# Fitting a minibinder to the helices of a STAS domain

How does a small protein cover a surface where oily and polar groups lie side by side? This site, on a STAS domain-containing protein from a Chloroflexota bacterium, mixes aromatic rings and branched hydrocarbons with amides, hydroxyls and an acid. A binder has to shield the nonpolar patches from water without stranding the polar groups between them.

The target sequence, possibly one domain of a longer protein: MSNTLFLNATTPESMKVISQLDEQGHKSRIANSLQAAIRALEEHVPDLVVIDASLEFSSTTALIYIRNMFSGEIAAYGEKISAATRQLLVHLGVTVILRSISEIASLLLSRSSAHALKGAA

The starting binder, 94 residues long: NNFPGVSEEEQKKVDELLDEIEEEAAEEIEKEGATEEDEKFAVIERVFSEKLVEFLKKSKNKFILVYIAKKLGEILSDEDVKTKIVLKILKRLN

Predicted structure:
């Protein structure tokens, strides 16, 4: 069962996609502030943290803090990520960078399908 | 007290430092005669990154950079400049 923490997922599109993931049985939490993210990580360590890198500089601030307390997988999404932002994300250990939250959802659903096939075997 | 992992004393030091750096950057912009936005941004990026790296090399608290990044977001408007400052700091601290 995957547990994903979404940082700064504030747009109507983001809410729709996350709601669709919930309907498919994915556990998702949203944190829209650094304090909320810290509390969420302390309450339960997620399998994946996802950040909206298309949001302004504030998203990268949260990531710097989060990387100091969370060693797991971090993914980012954004349609027009500047070269400087991409370099910062890579420097902070983000290895999955996709264009949209819908692509993140597709990745999560694909992972869930692979897990279900393994469990059936 | 209002920032996780950074004491009020540390926050005050950073705030004072950033005020000094902001004044220094303004003086350097004027001294160099920078009038185009890209020229001003280059001076800002250089002055902030150099002074902040110097400060952070003396600090043992890794969370101070996060507080600095938050404050940069409050005092600088250009997204690229802020990001480049933080990236330079991270590269030079490693």
């Amino acid at each position: 069962m995957s547990n994903t923490l979404f940082l700064n997922a504030t747009t109507p599109e983001s809410m729709k996609v996350i709601s669709q993931l919930d309907e498919q049985g994915h556990k998702s939490r949203i944190a829209n502030s650094l304090q909320a993210a810290i509390r969420a990580l302390e309450e339960h360590v997620p399998d994946l943290v996802v950040i909206d890198a298309s949001l302004e500089f504030s998203s990268t601030t949260a990531l710097i803090y989060i990387r100091n307390m969370f060693s797991g997988e971090i993914a980012a999404y954004g349609e027009k990520i500047s070269a400087a932002t991409r370099q910062l994300l890579v420097h902070l250990g983000v290895t999955v960078i996709l264009r949209s939250i819908s692509e993140i959802a597709s990745l999560l659903l694909s992972r869930s399908s692979a897990h279900a096939l393994k469990g059936a075997a | 007290n209002n920032f996780p992992g950074v004491s009020e004393e540390e926050q005050k030091k950073v705030d004072e430092l950033l005020d000094e750096i902001e004044e220094e950057a303004a003086e350097e912009i004027e001294k160099e005669g920078a009038t185009e936005e890209d020229e001003k941004f280059a001076v800002i990026e250089r002055v902030f990154s150099e002074k902040l790296v110097e400060f952070l090399k003396k600090s043992k608290n890794k969370f101070i950079l996060v507080y600095i990044a938050k404050k940069l977001g409050e005092i600088l408007s250009d997204e690229d400049v802020k990001t480049k400052i933080v990236l330079k700091i991270l590269k030079r601290l490693n």

The binder meets the site with its N-terminal loop and its third and fourth helices. Every structure and binding effect here is computed, and none is measured. Each mutant is made from the best design so far and compared with it.

## The surface around target Phe57

What does methionine do in the binder's fourth helix, as E79M? It is predicted to diminish binding sharply. Binder Glu79 lies against target Phe57 and hydrogen-bonds to its backbone, although it also brings a negative charge near target Glu56. Methionine removes that repulsion but has no polar group to replace the bond. The mutant cannot be placed reliably on the target, so the cause is uncertain.

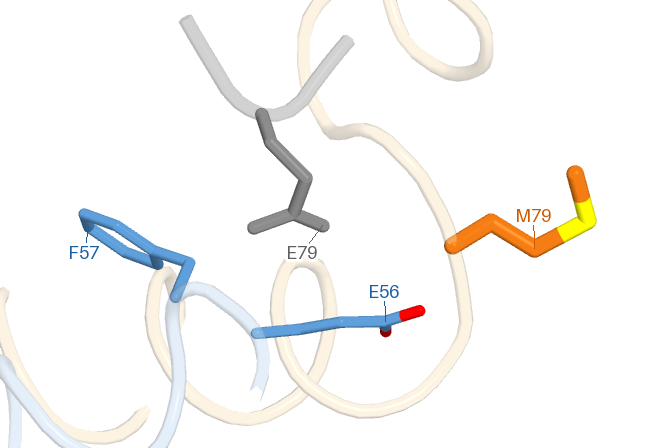
E79M is laid onto the earlier design's pose near target Glu56 and Phe57, with the old side chain gray, the new one orange and target residues blue. Throughout, dashed lines are the polar contacts of just the one model drawn; a bond that most other predictions lack is treated as absent in the text.

And a branched side chain in the same place, E79L? Again, predicted binding falls a long way, and no dependable pose emerges. Leucine might seem a natural partner for the ring of target Phe57, but these two mutants suggest that an oily side chain is a poor match for position 79. Glutamate stays for now.

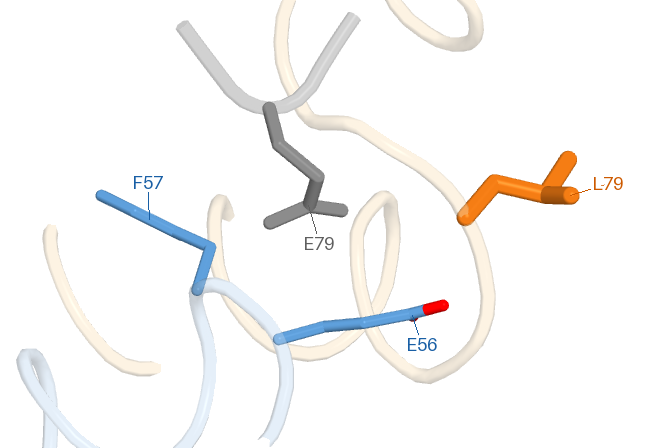
E79L is superimposed on the earlier design's pose beside target Glu56 and Phe57.

What happens when G73W puts a large ring on the third helix? The replacement is predicted to diminish binding. Binder Gly73 only grazes target Phe57, whereas tryptophan rests against it. Meanwhile binder Ala69 loses target Thr61, and binder Val86 loses Phe57. The ring may be gaining its contact by disturbing the fit of its neighbors.

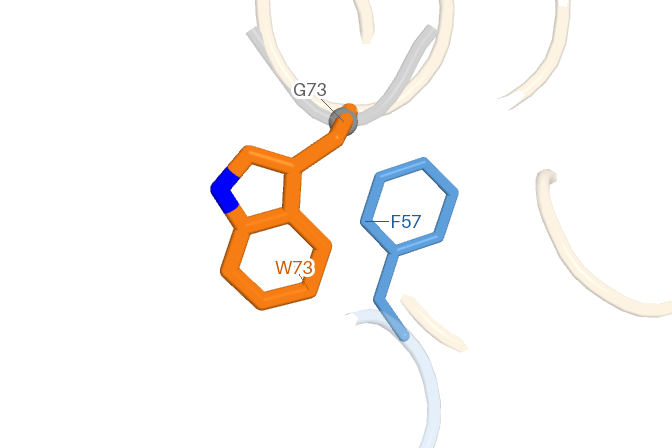
G73W is shown with target Phe57.

## Along the binder's third and fourth helices

How does the pair F63L and G73D fare, both in the third helix? Together they are predicted to diminish binding. Binder Phe63 spans target Tyr65 and Asn68, while leucine reaches only Tyr65. The new Asp73 merely brushes target Thr61, and binder Pro4 slips off target Ile38 and Tyr65. Thinner coverage around Tyr65 is a plausible cause, but the two replacements cannot be judged separately.

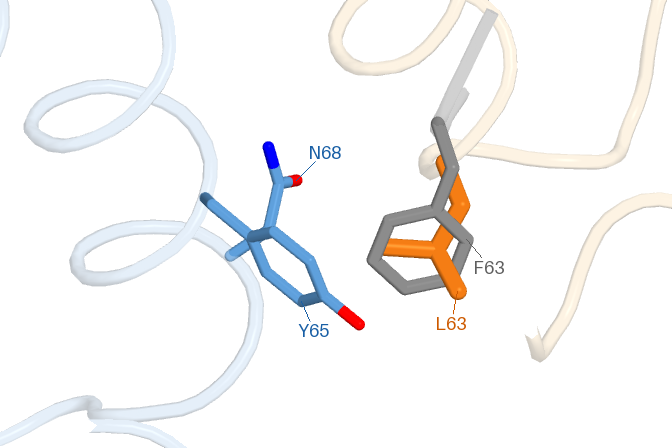
F63L is shown beside target Tyr65 and Asn68.

Does one carbon matter in the fourth helix, as in L87V? Here it does, since the mutant is predicted to diminish binding. Binder Leu87 lies against target Gln87 and His91, and the shorter valine meets target Leu88 instead. The backbone of binder Lys62 gains a hydrogen bond to target Asn68, but binder Ala69, Lys82 and Val86 all leave Phe57. Leucine's reach probably helps set how the binder sits across the site.

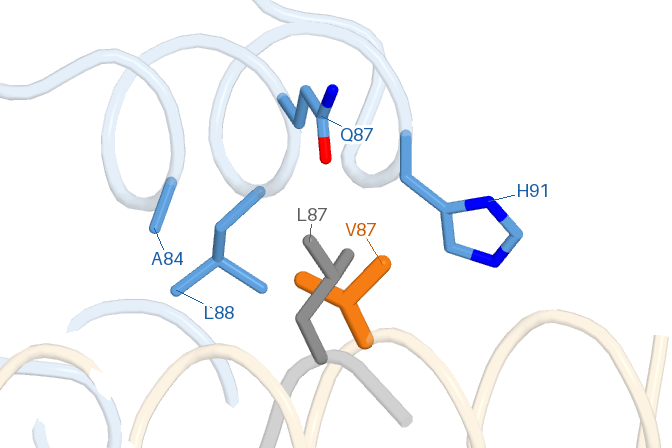
L87V appears among target Ala84, Gln87, Leu88 and His91.

What about trimming the residue next door, with V86A? This too is predicted to diminish binding. Both valine and alanine touch target Phe57, so the contacts alone do not explain the drop. A lone methyl group may simply fill the space less well than a branched side chain.

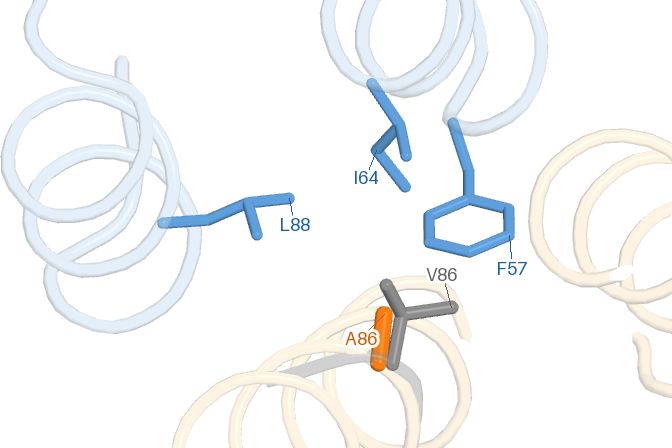
V86A is shown with target Phe57, Ile64 and Leu88.

Suppose a side chain in the third helix grows, through A69Y? In this design, the replacement is predicted to diminish binding. Binder Ala69 nestles against target Phe57 and Thr61. Tyrosine keeps Thr61 and adds Thr60 and Ile64, but it gives up Phe57, as does binder Val86. With these particular neighbors, the ring may have no way to fit while keeping Phe57 covered.

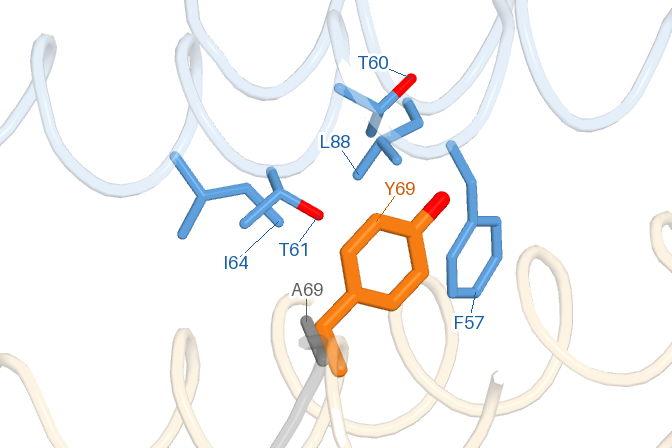
A69Y is drawn with target Phe57, Thr60, Thr61, Ile64 and Leu88.

What if position 87 turns polar, with L87N? A steep loss of binding is predicted. Leucine's contacts with target Gln87 and His91 have no clear successors, because the mutant settles into no trustworthy pose. Asparagine is close to leucine in outline, but its amide is costly to take out of water. Taken with L87V, this suggests that both length and nonpolar character matter here.

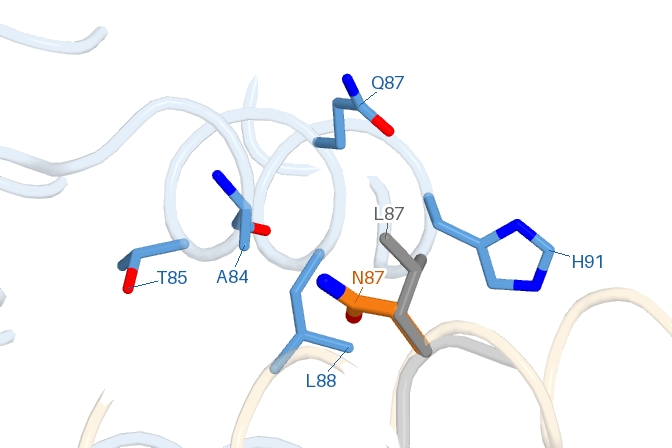
L87N is laid onto the earlier design's pose near target Ala84, Thr85, Gln87, Leu88 and His91.

How does A69Y behave alongside K62D, in the loop before the third helix? The pair is predicted to diminish binding greatly. Beforehand, binder Lys62 just skims target Asn68 and Ala69 touches Phe57 and Thr61; afterwards, the binder's placement is too uncertain to describe. The fall is larger than with A69Y alone, which implicates the charge reversal at position 62, at least in the company of Tyr69.

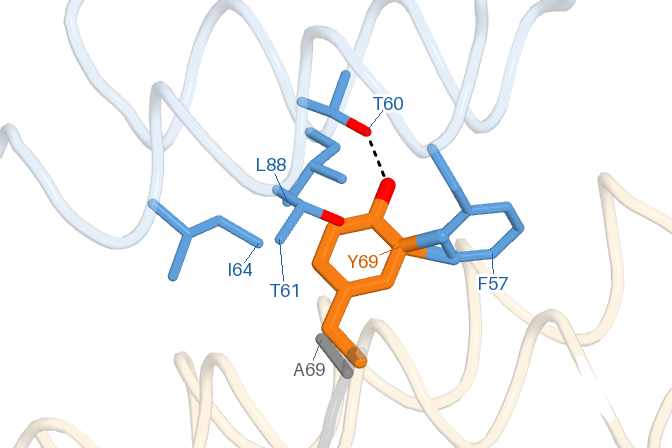
A69Y, from the mutant that also carries K62D, is shown with target Phe57, Thr60, Thr61, Ile64 and Leu88.

And an aliphatic side chain at that position, A69L? Predicted binding is diminished. Leucine keeps alanine's contacts with target Phe57 and Thr61, and binder Val86 picks up target Leu88. Farther along the interface, however, binder Asp80 loses its hydrogen bond to target Ser82, and binder Lys84 leaves target Ala84. In this setting, the added bulk may tilt the start of the fourth helix away.

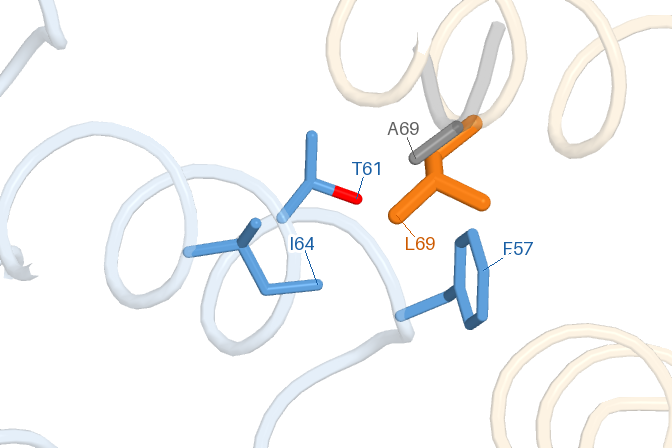
A69L is shown against target Phe57, Thr61 and Ile64.

## The rim near target Glu56 and Phe57

What comes of F3W in the N-terminal loop together with E79H? Predicted binding is essentially unchanged. Tryptophan sits on target Leu34, as binder Phe3 does. Histidine stays against target Phe57, shedding both glutamate's backbone hydrogen bond and its repulsion with target Glu56. Opposing effects could be cancelling, but the bond is evidently dispensable in this mutant. Neither replacement is kept.

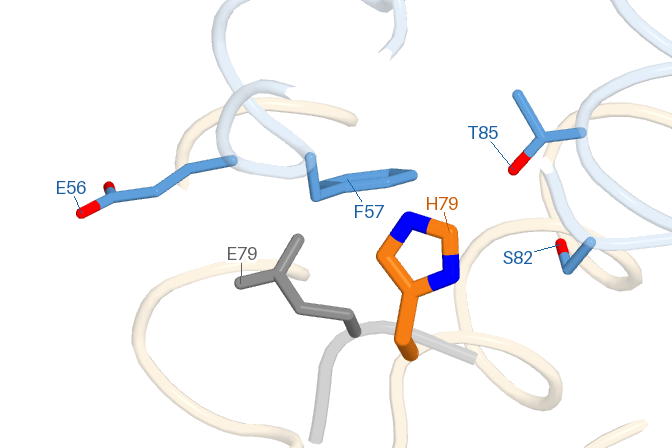
E79H is shown near target Glu56, Phe57, Ser82 and Thr85.

What does a hydroxyl do in the fourth helix, as V86T? It leaves predicted binding about where it was. Threonine touches target Phe57 just as binder Val86 does, and it has nearly the same branched shape. Since alanine fares worse, shape seems to count for more here than a purely hydrocarbon surface. Valine remains.

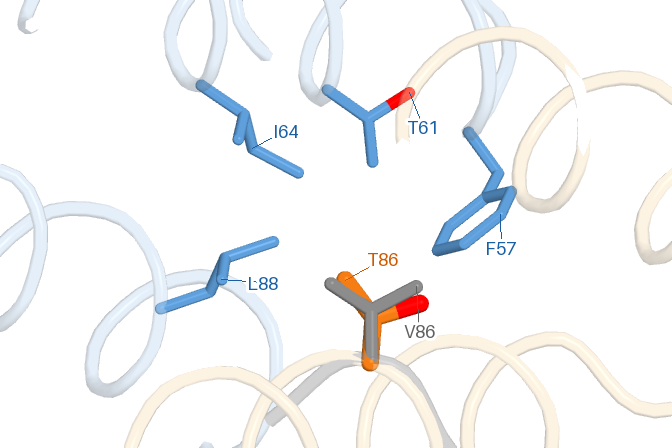
V86T appears with target Phe57, Thr61, Ile64 and Leu88.

How does serine fare at position 79, as E79S? It is predicted to boost binding, and this mutant becomes the best design so far. Serine makes no lasting contact with the target, so the hydrogen bond and contact with Phe57 disappear along with the repulsion from Glu56. Removing the charge cannot be the whole explanation, because methionine and leucine remove it too. The likelier reading is that this rim position suits a small, uncharged side chain that is comfortable in water.

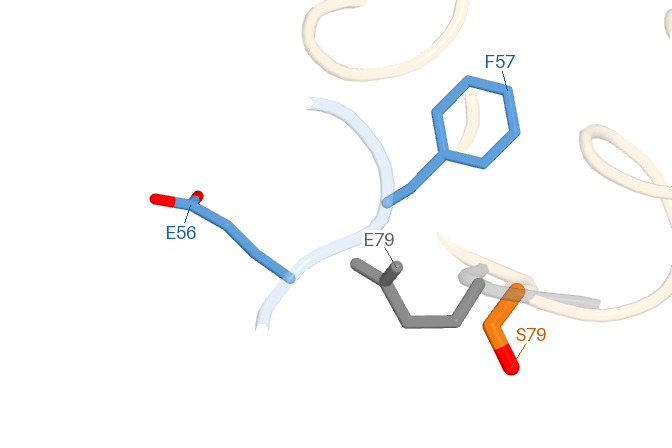
E79S is shown beside target Glu56 and Phe57.

## From target Tyr65 across to His91

With Ser79 in place, what does P4W do in the N-terminal loop? The mutant is predicted to diminish binding severely. In the best design so far, binder Pro4 fits against target Gln35, Ile38 and Tyr65. Tryptophan retains Ile38 and Tyr65 but loses Gln35, a modest change for so large an effect. Proline's ring also restrains the backbone, so it may hold the loop in a shape that suits this patch.

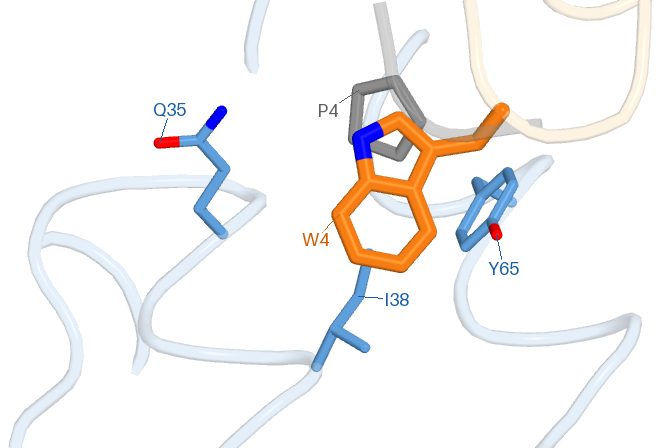
P4W is shown with target Gln35, Ile38 and Tyr65.

What follows when V66A shortens a side chain in the third helix? A boost in binding is predicted, and Ala66 joins Ser79 in the best design so far. Alanine keeps valine's contacts with target Ile64 and Tyr65. Around it, binder Phe3 now reaches Tyr65, the backbone of binder Pro4 hydrogen-bonds to Tyr65, and the backbone of binder Lys62 hydrogen-bonds to target Asn68. The smaller side chain probably lets this end of the binder settle closer.

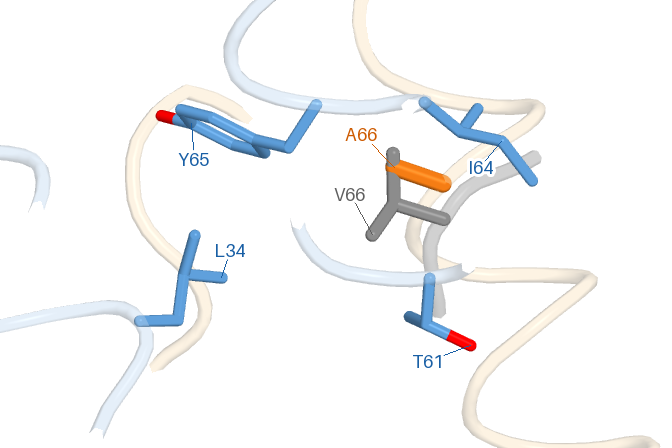
V66A is drawn with target Leu34, Thr61, Ile64 and Tyr65.

What does A69Y do in this setting, paired with N94Q at the binder's C-terminus? The pair is predicted to boost binding, and both replacements are carried forward. Tyrosine now keeps alanine's partners, target Phe57 and Thr61, while adding Thr60 and Ile64. Binder Asn94 hardly reaches target His91, but the longer glutamine lies against it and forms a hydrogen bond. Binder Phe3 gains Thr61, while binder Val86 gives up Phe57 and Leu88.

Ser79 and Ala66 may allow a fit that tyrosine could not find earlier, or Gln94 may supply the gain. Neither new replacement is tested alone in this background, so the credit stays with the pair.

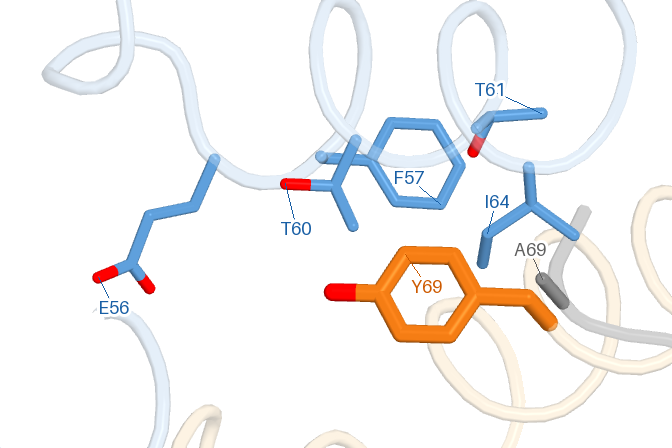
A69Y, from the mutant that also carries N94Q, is shown with target Glu56, Phe57, Thr60, Thr61 and Ile64.

What is the effect of P4T in the N-terminal loop with L87K in the fourth helix? They are predicted to diminish binding by a wide margin, and neither is kept. Threonine preserves the backbone hydrogen bond to target Tyr65, but of proline's close fit against Leu34, Gln35, Ile38 and Tyr65, only Ile38 remains. Lysine touches and hydrogen-bonds to target Gln87 but abandons leucine's other partners, Leu88 and His91. Binder Gln94 loses His91 as well. Either replacement could be responsible, and the new hydrogen bond does not appear to repay the lost nonpolar contact.

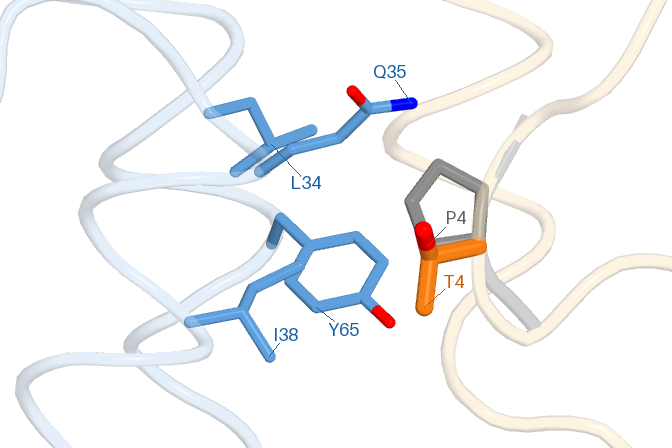
P4T is shown beside target Leu34, Gln35, Ile38 and Tyr65.

## The whole interface

The best design overall carries V66A, A69Y, E79S and N94Q. It is predicted to bind far better than the starting binder, and its interface is modelled with confidence.

Its sequence: NNFPGVSEEEQKKVDELLDEIEEEAAEEIEKEGATEEDEKFAVIERVFSEKLVEFLKKSKNKFILAYIYKKLGEILSDSDVKTKIVLKILKRLQ

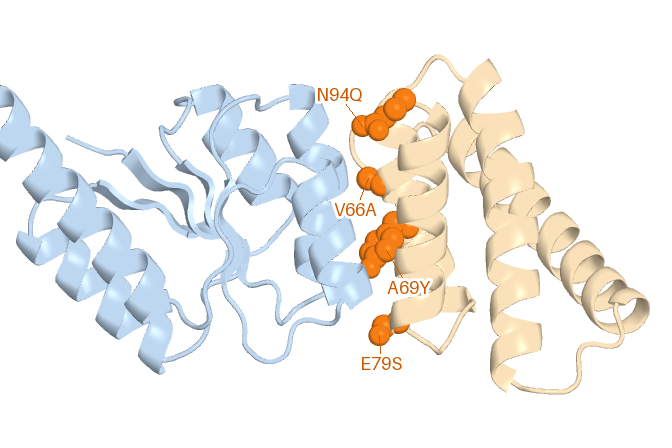
The final complex shows the target in pale blue and the binder in pale orange, with side chains that differ from the start as orange spheres.

So what does this target want from a binder? Around target Leu34, Ile38 and Tyr65, the predictions favor a compact proline at binder position 4, flanked by the aromatic rings of Phe3 and Phe63. They favor a small residue at 66, which seems to let the binder's loops hydrogen-bond to target Tyr65 and Asn68. In the middle, binder Tyr69 covers target Phe57, Thr60, Thr61 and Ile64, though it is favored only in the company of Ser79, Ala66 and Gln94.

At the other end, the predictions favor a full-length leucine at binder position 87, lying against target Gln87, Leu88 and His91. Binder Thr83 and Leu90 extend that surface, while binder Asp80 and Gln94 hydrogen-bond to target Ser82 and His91. At position 79, near target Glu56, a small neutral polar residue does best among those tried.

The predictions argue against oily side chains at binder position 79, tryptophan at 4 or 73, a shorter or polar residue at 87 and, at least in the starting design, alanine at 86. They also counsel caution with an acid at 62. Across the site, they favor side chains sized to let their neighbors reach the target too.